Biochemist: The site on this bacterial DUF5678 domain-containing protein mixes exposed strand backbone and hydrophobic side chains with charges of both signs. How does a minibinder cover the greasy parts while satisfying the polar ones?

The target sequence is: MKAIDMTPIIKKYPGYFVALSYDRKEVLGKGHTPEEALEEANKKGYKDPILTKIPNENRSYLLCSRLNSHT

The starting binder is: SLPPGQFLMAGMVQDKDGETYRYALYFDEELPSGNLLLKLFVADEKVKNYEIDESQALEITYILVPPGTSREEIRRKAEKTARKLIN

This is the structural model for those sequences.
């Protein structure tokens, strides 16, 4: 399972849906709705990006950790 | 409409090395477009299907489906998406 550093994306896009490349290094689209994010990616030629929801709060720090059971 | 957080389905997928992972799919919301947003969790094989949540997930992603998408098609999309996440 590949670890993902989401910190830069979380800082840029709080509260957005984002469409990511398969290696998760690039934001291919963003929007307040999933359709907006996917549409932006589709316009760039990416048909099946990874769709994620960026939280407004500190919940995202758990996704940046390798330890899901972190206390 | 379905209640937020409603469990829809779960299953297992294997990565390129043959390691098995579980996925669980939940209803997240109905969008103004009429599309359904589904939340997909992927976790270790040992996590039980009905207990996967954010604290146990290795990966969390979303799947968007039109209204009327069949259960079989939703399962195929969930498995395809889960395989992409673990590979």
């Amino acid at each position: 399972m590949k670890a993902i550093d989401m910190t830069p994306i979380i800082k840029k896009y709080p509260g957005y849906f984002v469409a990511l490349s398969y290696d998760r290094k690039e934001v291919l689209g963003k929007g307040h709705t999933p359709e907006e994010a996917l549409e932006e990616a589709n316009k760039k030629g990416y048909k099946d990006p990874i769709l994620t929801k960026i939280p407004n709060e500190n919940r995202s720090y758990l996704l940046c950790s390798r330890l899901n059971s972190h206390t | 409409s379905l209640p937020p957080g409603q469990f829809l389905m779960a299953g297992m997928v294997q990565d390129k090395d043959g390691e098995t992972y579980r996925y669980a799919l939940y209803f997240d919301e109905e969008l103004p477009s009429g599309n359904l947003l589904l939340k997909l969790f992927v976790a270790d094989e040992k996590v039980k299907n009905y207990e996967i949540d954010e604290s146990q997930a290795l990966e969390i992603t979303y799947i968007l489906v039109p209204p009327g998408t069949s259960r079989e098609e939703i399962r195929r999309k969930a498995e395809k998406t889960a395989r992409k996440l673990i590979n």

Structural biologist: It begins by pairing its fourth strand with the target's backbone at L51. Its sheet also meets the target's helical P34, E35 and L38, while its helix reaches target Y22, R24, D48 and I50. Every structure and outcome here comes from computational prediction, with no assay behind it. Each round mutates the binder and is compared with the current lead, the best design so far.

Biochemist: Is binding impaired by L31R/S33Q/L58P/Y62N?

Structural biologist: Yes, it's predicted to be impaired, so the starting design stays. R31 gains a salt bridge to target E35, but Q33 loses serine's hydrogen bond to that residue, and P58 leaves target M1. N62 keeps the backbone pairing with target L51 and hydrogen-bonds to the K53 backbone, yet lacks tyrosine's packing against T52 and K53. The binder docks differently, and the blame can't be divided.

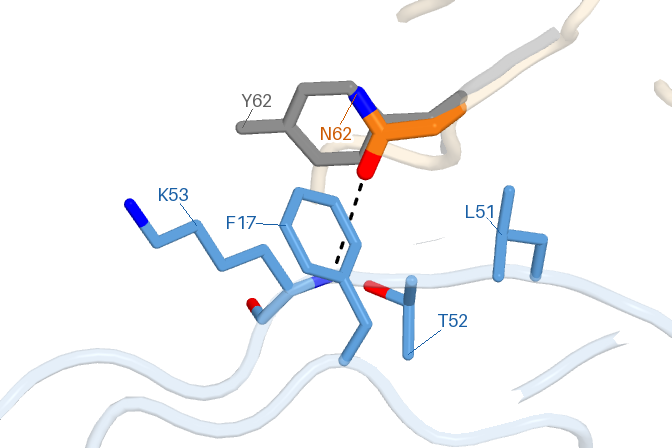
Y62N beside target F17, L51, T52 and K53, with the old side chain gray, the new one orange and target residues blue. Each close-up shows one of several predicted models, with close polar atoms joined by dashes; the text follows the consensus of the predictions, so the two can differ.

Biochemist: Does M12E/N35Y reduce the binder's affinity for the target?

Structural biologist: Yes, it reduces the predicted affinity. Position 12 has no lasting contact either way. N35, on the third strand, hydrogen-bonds to target E35, which the bulkier tyrosine only grazes. The binder shifts, and its D28 loses a salt bridge to target K53.

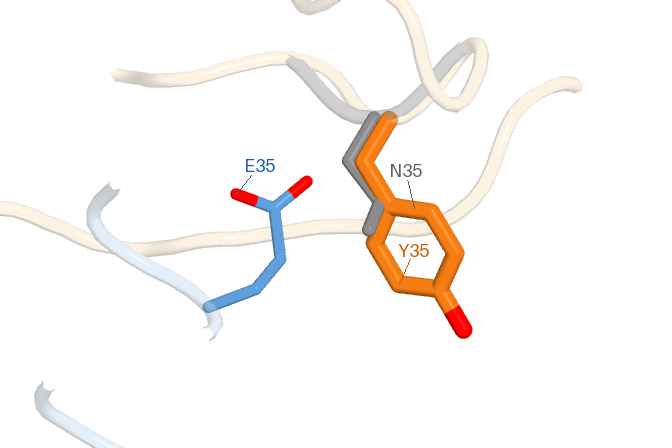
N35Y with target E35.

Biochemist: Is binding worse or better with E29R/L31F/E59D/Y62N?

Structural biologist: Far worse, by prediction. No reliable complex emerges, so I can't describe new contacts. The set removes the Y62 ring again and puts a positive charge at 29, near target K53; either could contribute.

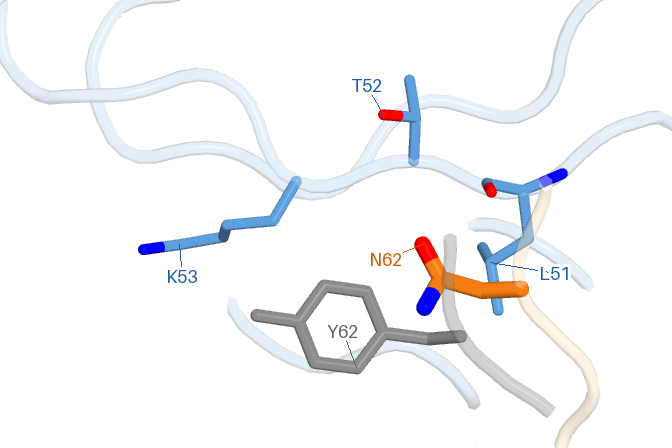
Y62N with target L51, T52 and K53.

Biochemist: Is binding impaired by E54P/S55V/E59I/L85F?

Structural biologist: Yes, in the model it is. Loop positions 54 and 55 make little contact before or after. Isoleucine can't reproduce E59's salt bridge to target R24. In the helix, F85 touches target Y22 and I50 but loses the backbone hydrogen bond to R24. The binder moves, and its L64 comes away from target L38.

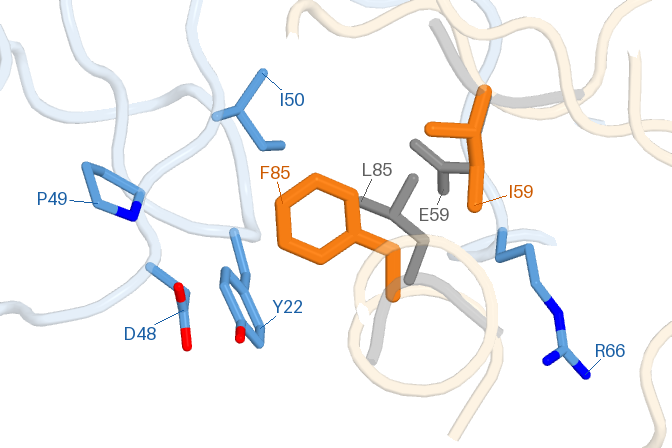
L85F and E59I, with the old binder laid onto the new pose, near target Y22, D48, P49 and I50.

Biochemist: Does S33N/L85E reduce affinity?

Structural biologist: Yes, the computed affinity falls, and the placement becomes uncertain. S33 in the current lead hydrogen-bonds to target E35, and L85 rests against target I50. A carboxylate may suit that hydrophobic neighbor poorly, though the loop mutation could matter too.

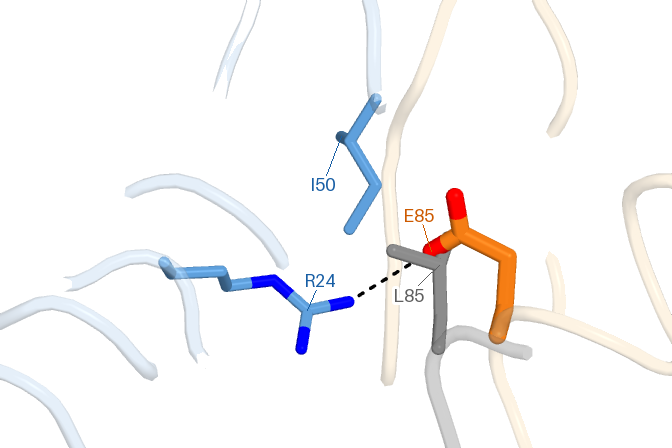
L85E with target R24 and I50.

Biochemist: Is binding worse or better with P3I/D17N/L31E/I86V?

Structural biologist: Better, the prediction says, and this becomes the current lead. V86, in the helix, gains contact with target M1, while positions 3 and 17 remain off the interface. E31 still lies against target P34, as leucine did, but brings its charge close to target E35. That should be unfavorable, so the contacts explain the gain only partly.

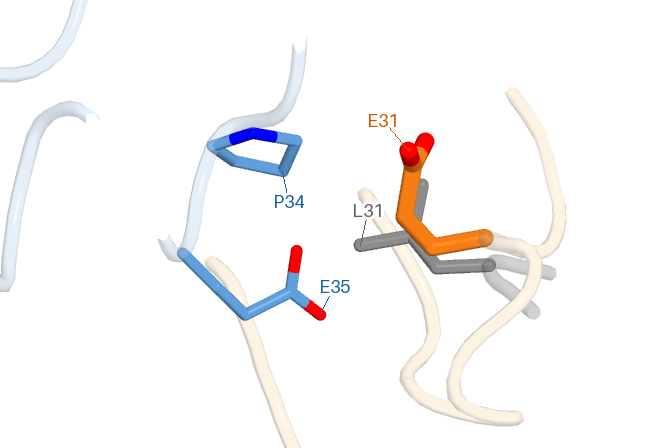
L31E with target P34 and E35.

Biochemist: Is binding impaired by E59D/Y62F?

Structural biologist: No, predicted binding is roughly preserved, and the lead stays. D59 retains the contact with target M1 and the salt bridge to R24. F62 keeps the backbone pairing and the packing along target L51, T52 and K53, suggesting the hydroxyl is dispensable here. Binder L85 does lose its backbone hydrogen bond to target R24.

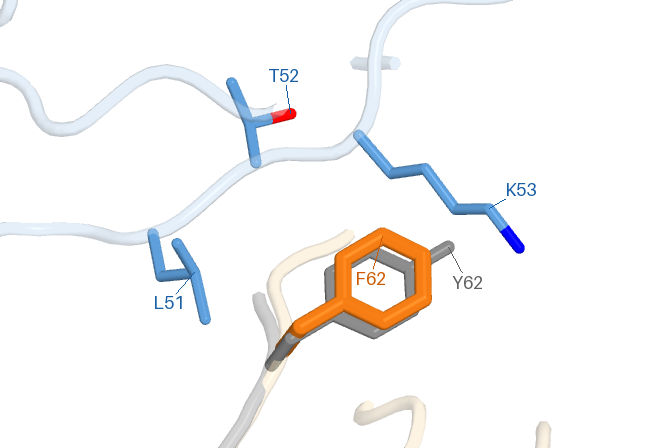
Y62F with target L51, T52 and K53.

Biochemist: Does N35Y/L64Y/K80H/L85D reduce affinity?

Structural biologist: Yes, the expected affinity drops sharply, with no dependable docking. In the lead, L64 sits against target P34, E35 and L38, and K80 forms a salt bridge with target D48. This set enlarges the first, largely neutralizes the second, replaces N35 and puts an acid where L85 meets target I50.

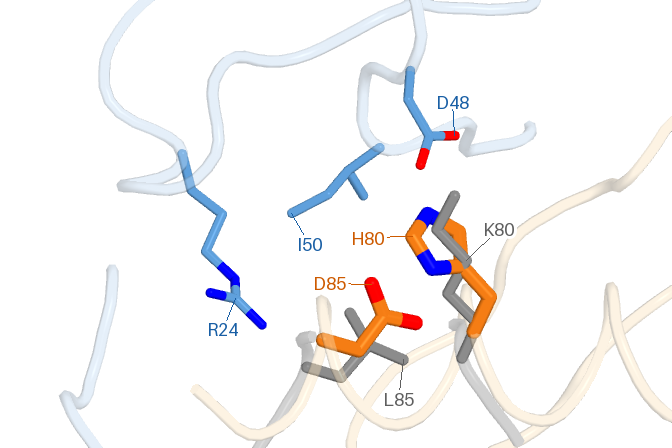
L85D and K80H, with the variant laid onto the earlier design's pose, near target R24, D48 and I50.

Biochemist: Is binding worse or better with E31I/Y62W/L64A/L85Y?

Structural biologist: Much worse in the model, which can't settle on an arrangement. Alanine would cover less of the target's helix than L64, while tryptophan and tyrosine need more room along the target strand. Hydrophobic character alone seems insufficient, though no mutation is isolated.

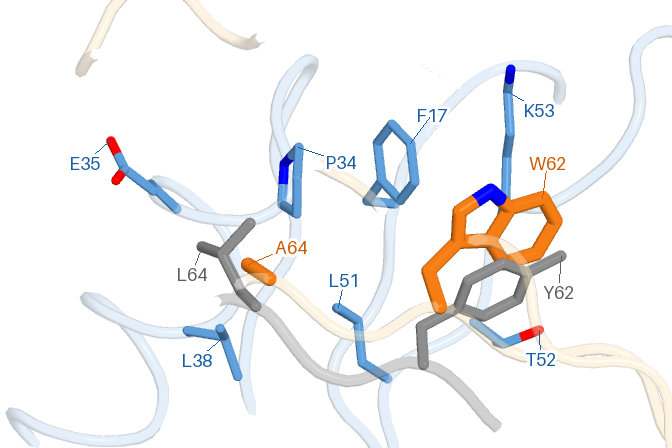
Y62W and L64A with target F17, P34, E35, L38 and L51 to K53.

Biochemist: Is binding impaired by L64Y/K84Y?

Structural biologist: Yes, severely, according to the prediction, and no trustworthy complex forms. The lead's K84 lies against target Y22 and holds D48 through a salt bridge and a hydrogen bond to its backbone. Tyrosine can't supply that charge, and at 64 it may fit the target's helix poorly.

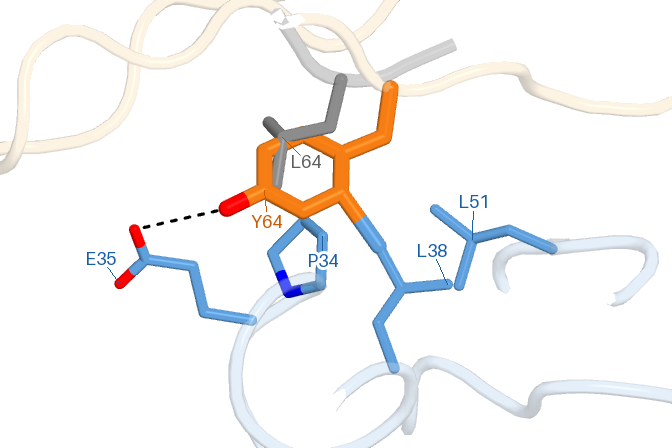
L64Y with target P34, E35, L38 and L51.

Biochemist: Does D28S/E29R/S33K/Y62E reduce affinity?

Structural biologist: Yes, by a large predicted margin, leaving the docking unresolved. In the lead, both D28 and E29 on the second strand form salt bridges with target K53. Removing one charge and reversing the other plausibly hurts, but S33 and the Y62 ring go too.

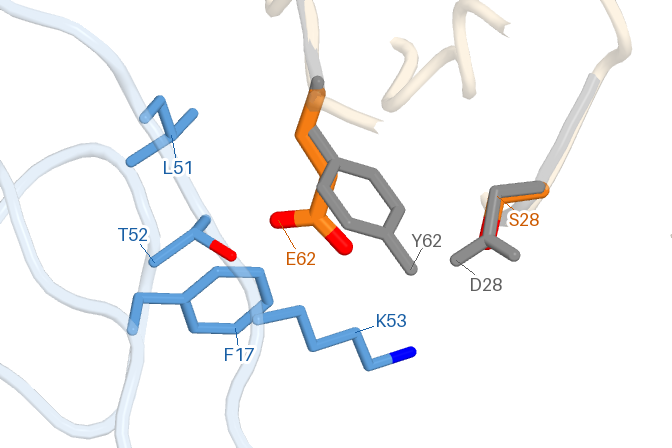
Y62E and D28S, with the variant laid onto the earlier design's pose, near target F17, L51, T52 and K53.

Biochemist: Is binding worse or better with D28Y/N35R/L37M/L85I?

Structural biologist: Worse, as computed, despite new contacts. Y28 meets target F17 and P34, and R35 forms salt bridges with target E35 and E39. M37 trades target F17 for E35, while I85 keeps leucine's contacts. But the binder shifts: both acidic links to target K53 disappear, and binder E31 and L64 leave target P34. Those losses may outweigh the gains.

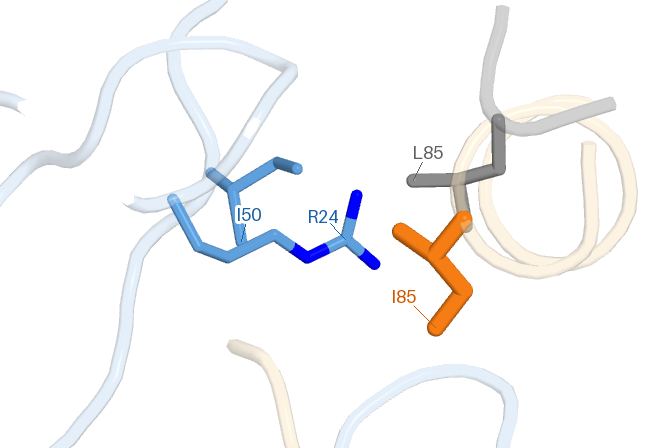
L85I with target R24 and I50.

Biochemist: Is binding impaired by M12S/T61A/K77R/K80R?

Structural biologist: Not at all; it's predicted to be enhanced, and this is now the current lead. R80 maintains lysine's salt bridge to target D48, and positions 12 and 77 make no persistent contact. A61 gives up threonine's hydrogen bond to the target L51 backbone and only brushes I50 and L51. That bond appears expendable, but the contacts don't account for the improvement.

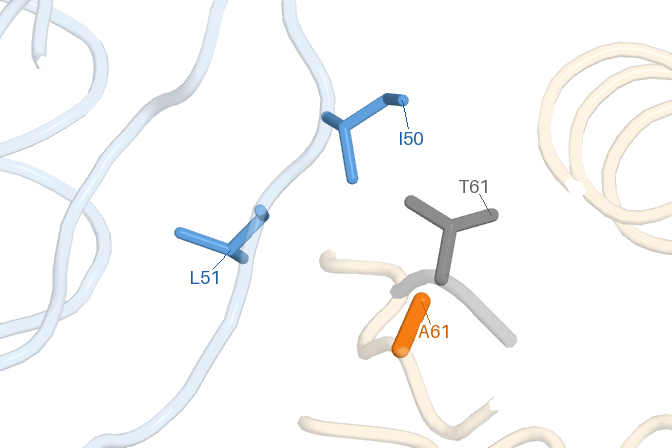
T61A with target I50 and L51.

Biochemist: Does Y62F/R77A reduce affinity?

Structural biologist: Yes, modelled affinity declines. F62 again keeps tyrosine's contacts, and neither residue at 77 holds the target, although the binder shifts. Since Y62F was tolerated alongside E59D, the cause could be R77A or the changed background. The contacts don't say which.

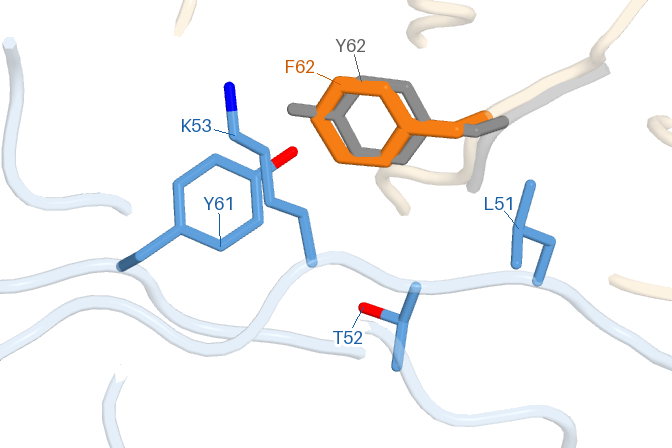
Y62F with target L51, T52, K53 and Y61.

Biochemist: Is binding worse or better with E29R/L64F?

Structural biologist: Far worse, by prediction. F64 still contacts target P34, E35 and L38. R29 reaches target F17, but replaces a salt bridge to K53 with a close approach of positive charges, and binder D28 loses its bridge as well. Repulsion is a plausible cause, though the larger ring at 64 may share responsibility.

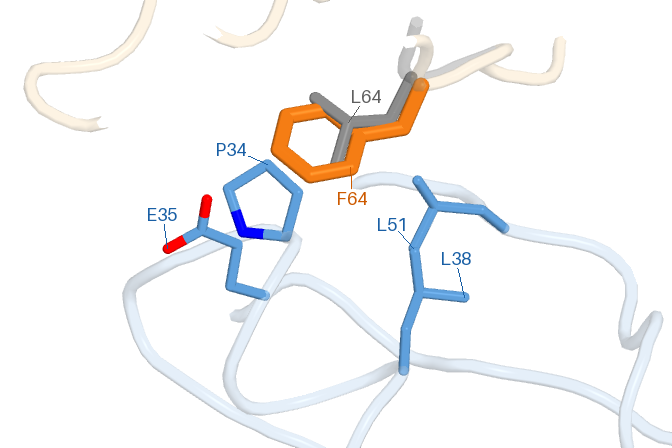
L64F with target P34, E35, L38 and L51.

Biochemist: Is binding impaired by F41L/Y50Q?

Structural biologist: No, computed binding improves, and both mutations join the current lead. Neither position 41, on the third strand, nor 50, in a loop, contacts the target consistently before or after. An effect on the binder's own structure is possible, but the interface offers no explanation.

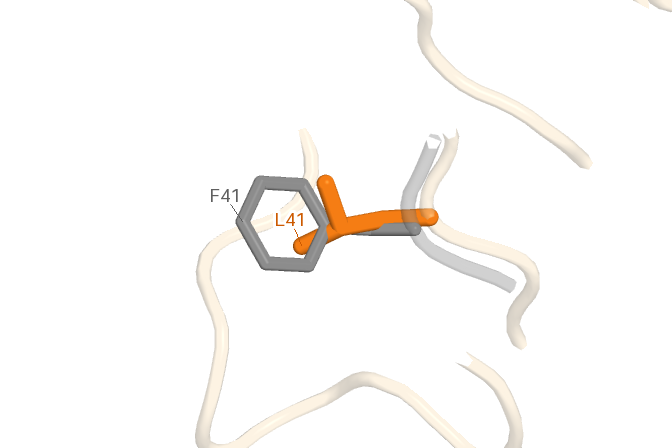
F41L, with no target residue close enough to be drawn.

Biochemist: Does L58W/E59L reduce affinity?

Structural biologist: Yes, predicted affinity goes down. W58 keeps target M1 and adds T71, but L59 loses both M1 and the salt bridge to target R24. With isoleucine also appearing in a weaker design and aspartate tolerated, I infer that position 59 prefers an acid.

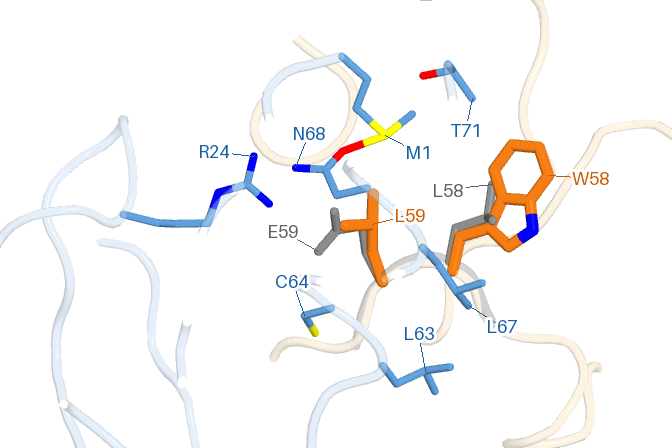
L58W and E59L, with the old binder laid onto the new pose, near target M1, R24, C64 and T71.

Biochemist: Is binding worse or better with Y21D/E29I/L58M/L64F?

Structural biologist: Much worse in the prediction, with no credible placement. The lead's Y21 and L58 both touch target M1, and aspartate is a poor partner for methionine. The set also removes E29's charge and enlarges L64, so several causes are possible.

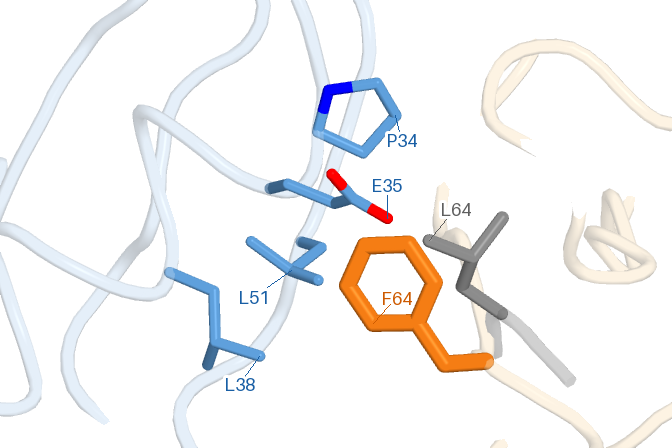
L64F with target P34, E35, L38 and L51.

Biochemist: Is binding impaired by N35R/Y62D?

Structural biologist: Yes, it's expected to be impaired. R35 scarcely reaches target E35, losing asparagine's hydrogen bond. D62 keeps the pairing with target L51 and bonds to the K53 backbone, but loses the ring's packing against T52 and K53. The binder shifts, bringing its K84 onto target I50 while its D28 parts from target K53.

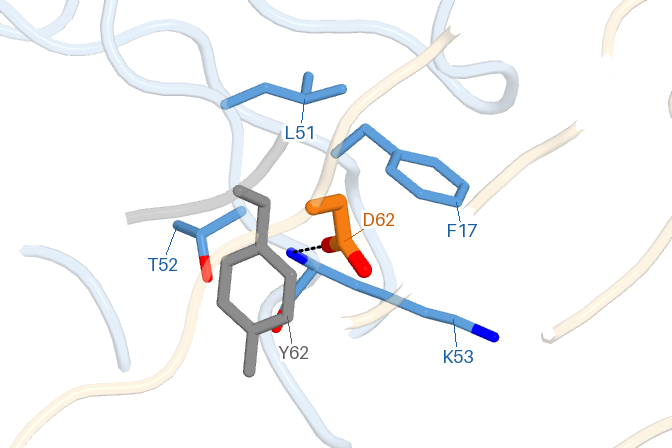
Y62D with target F17, L51, T52 and K53.

Biochemist: Which design comes out best overall?

Structural biologist: The one combining P3I/D17N/L31E/I86V, M12S/T61A/K77R/K80R and F41L/Y50Q. It's predicted to bind far better than the start, with a confidently modelled interface.

Its sequence is: SLIPGQFLMAGSVQDKNGETYRYALYFDEEEPSGNLLLKLLVADEKVKNQEIDESQALEIAYILVPPGTSREEIRRRAERTARKLVN

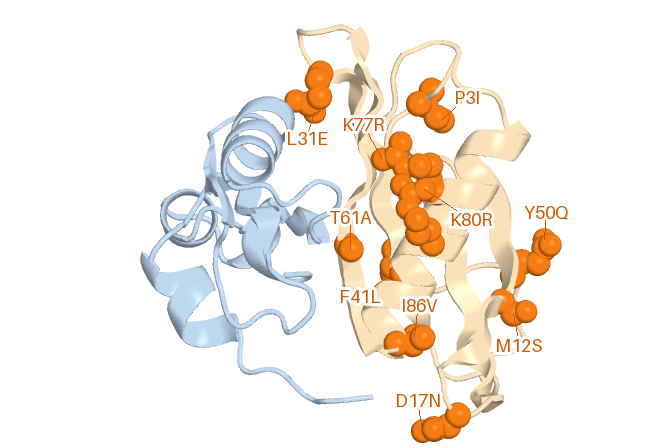
The whole final complex, with the target pale blue, the binder pale orange and side chains that differ from the start as orange spheres.

Biochemist: So what does this target want from a binder?

Structural biologist: The predictions favor backbone pairing between binder position 62 and target L51, with tyrosine, or possibly phenylalanine, covering L51 to K53. Around that, they favor aliphatic side chains: L37 against target F17 and P34, L64 against P34, E35 and L38, and L85 against I50. Binder Y21, L58 and V86 gather around target M1.

The favored polar partners are acids at 28 and 29 for target K53, an acid at 59 for R24, bases at 80 and 84 for D48, and small, neutral S33 and N35 for E35.

They argue against arginine at 29, hydrophobic replacements at 59, small polar residues at 62, aromatics or alanine at 64, and acids at 85. Those lessons are inferred from combined mutations. The predicted gains come from sets that change mostly peripheral positions while leaving the central packing and salt bridges in place.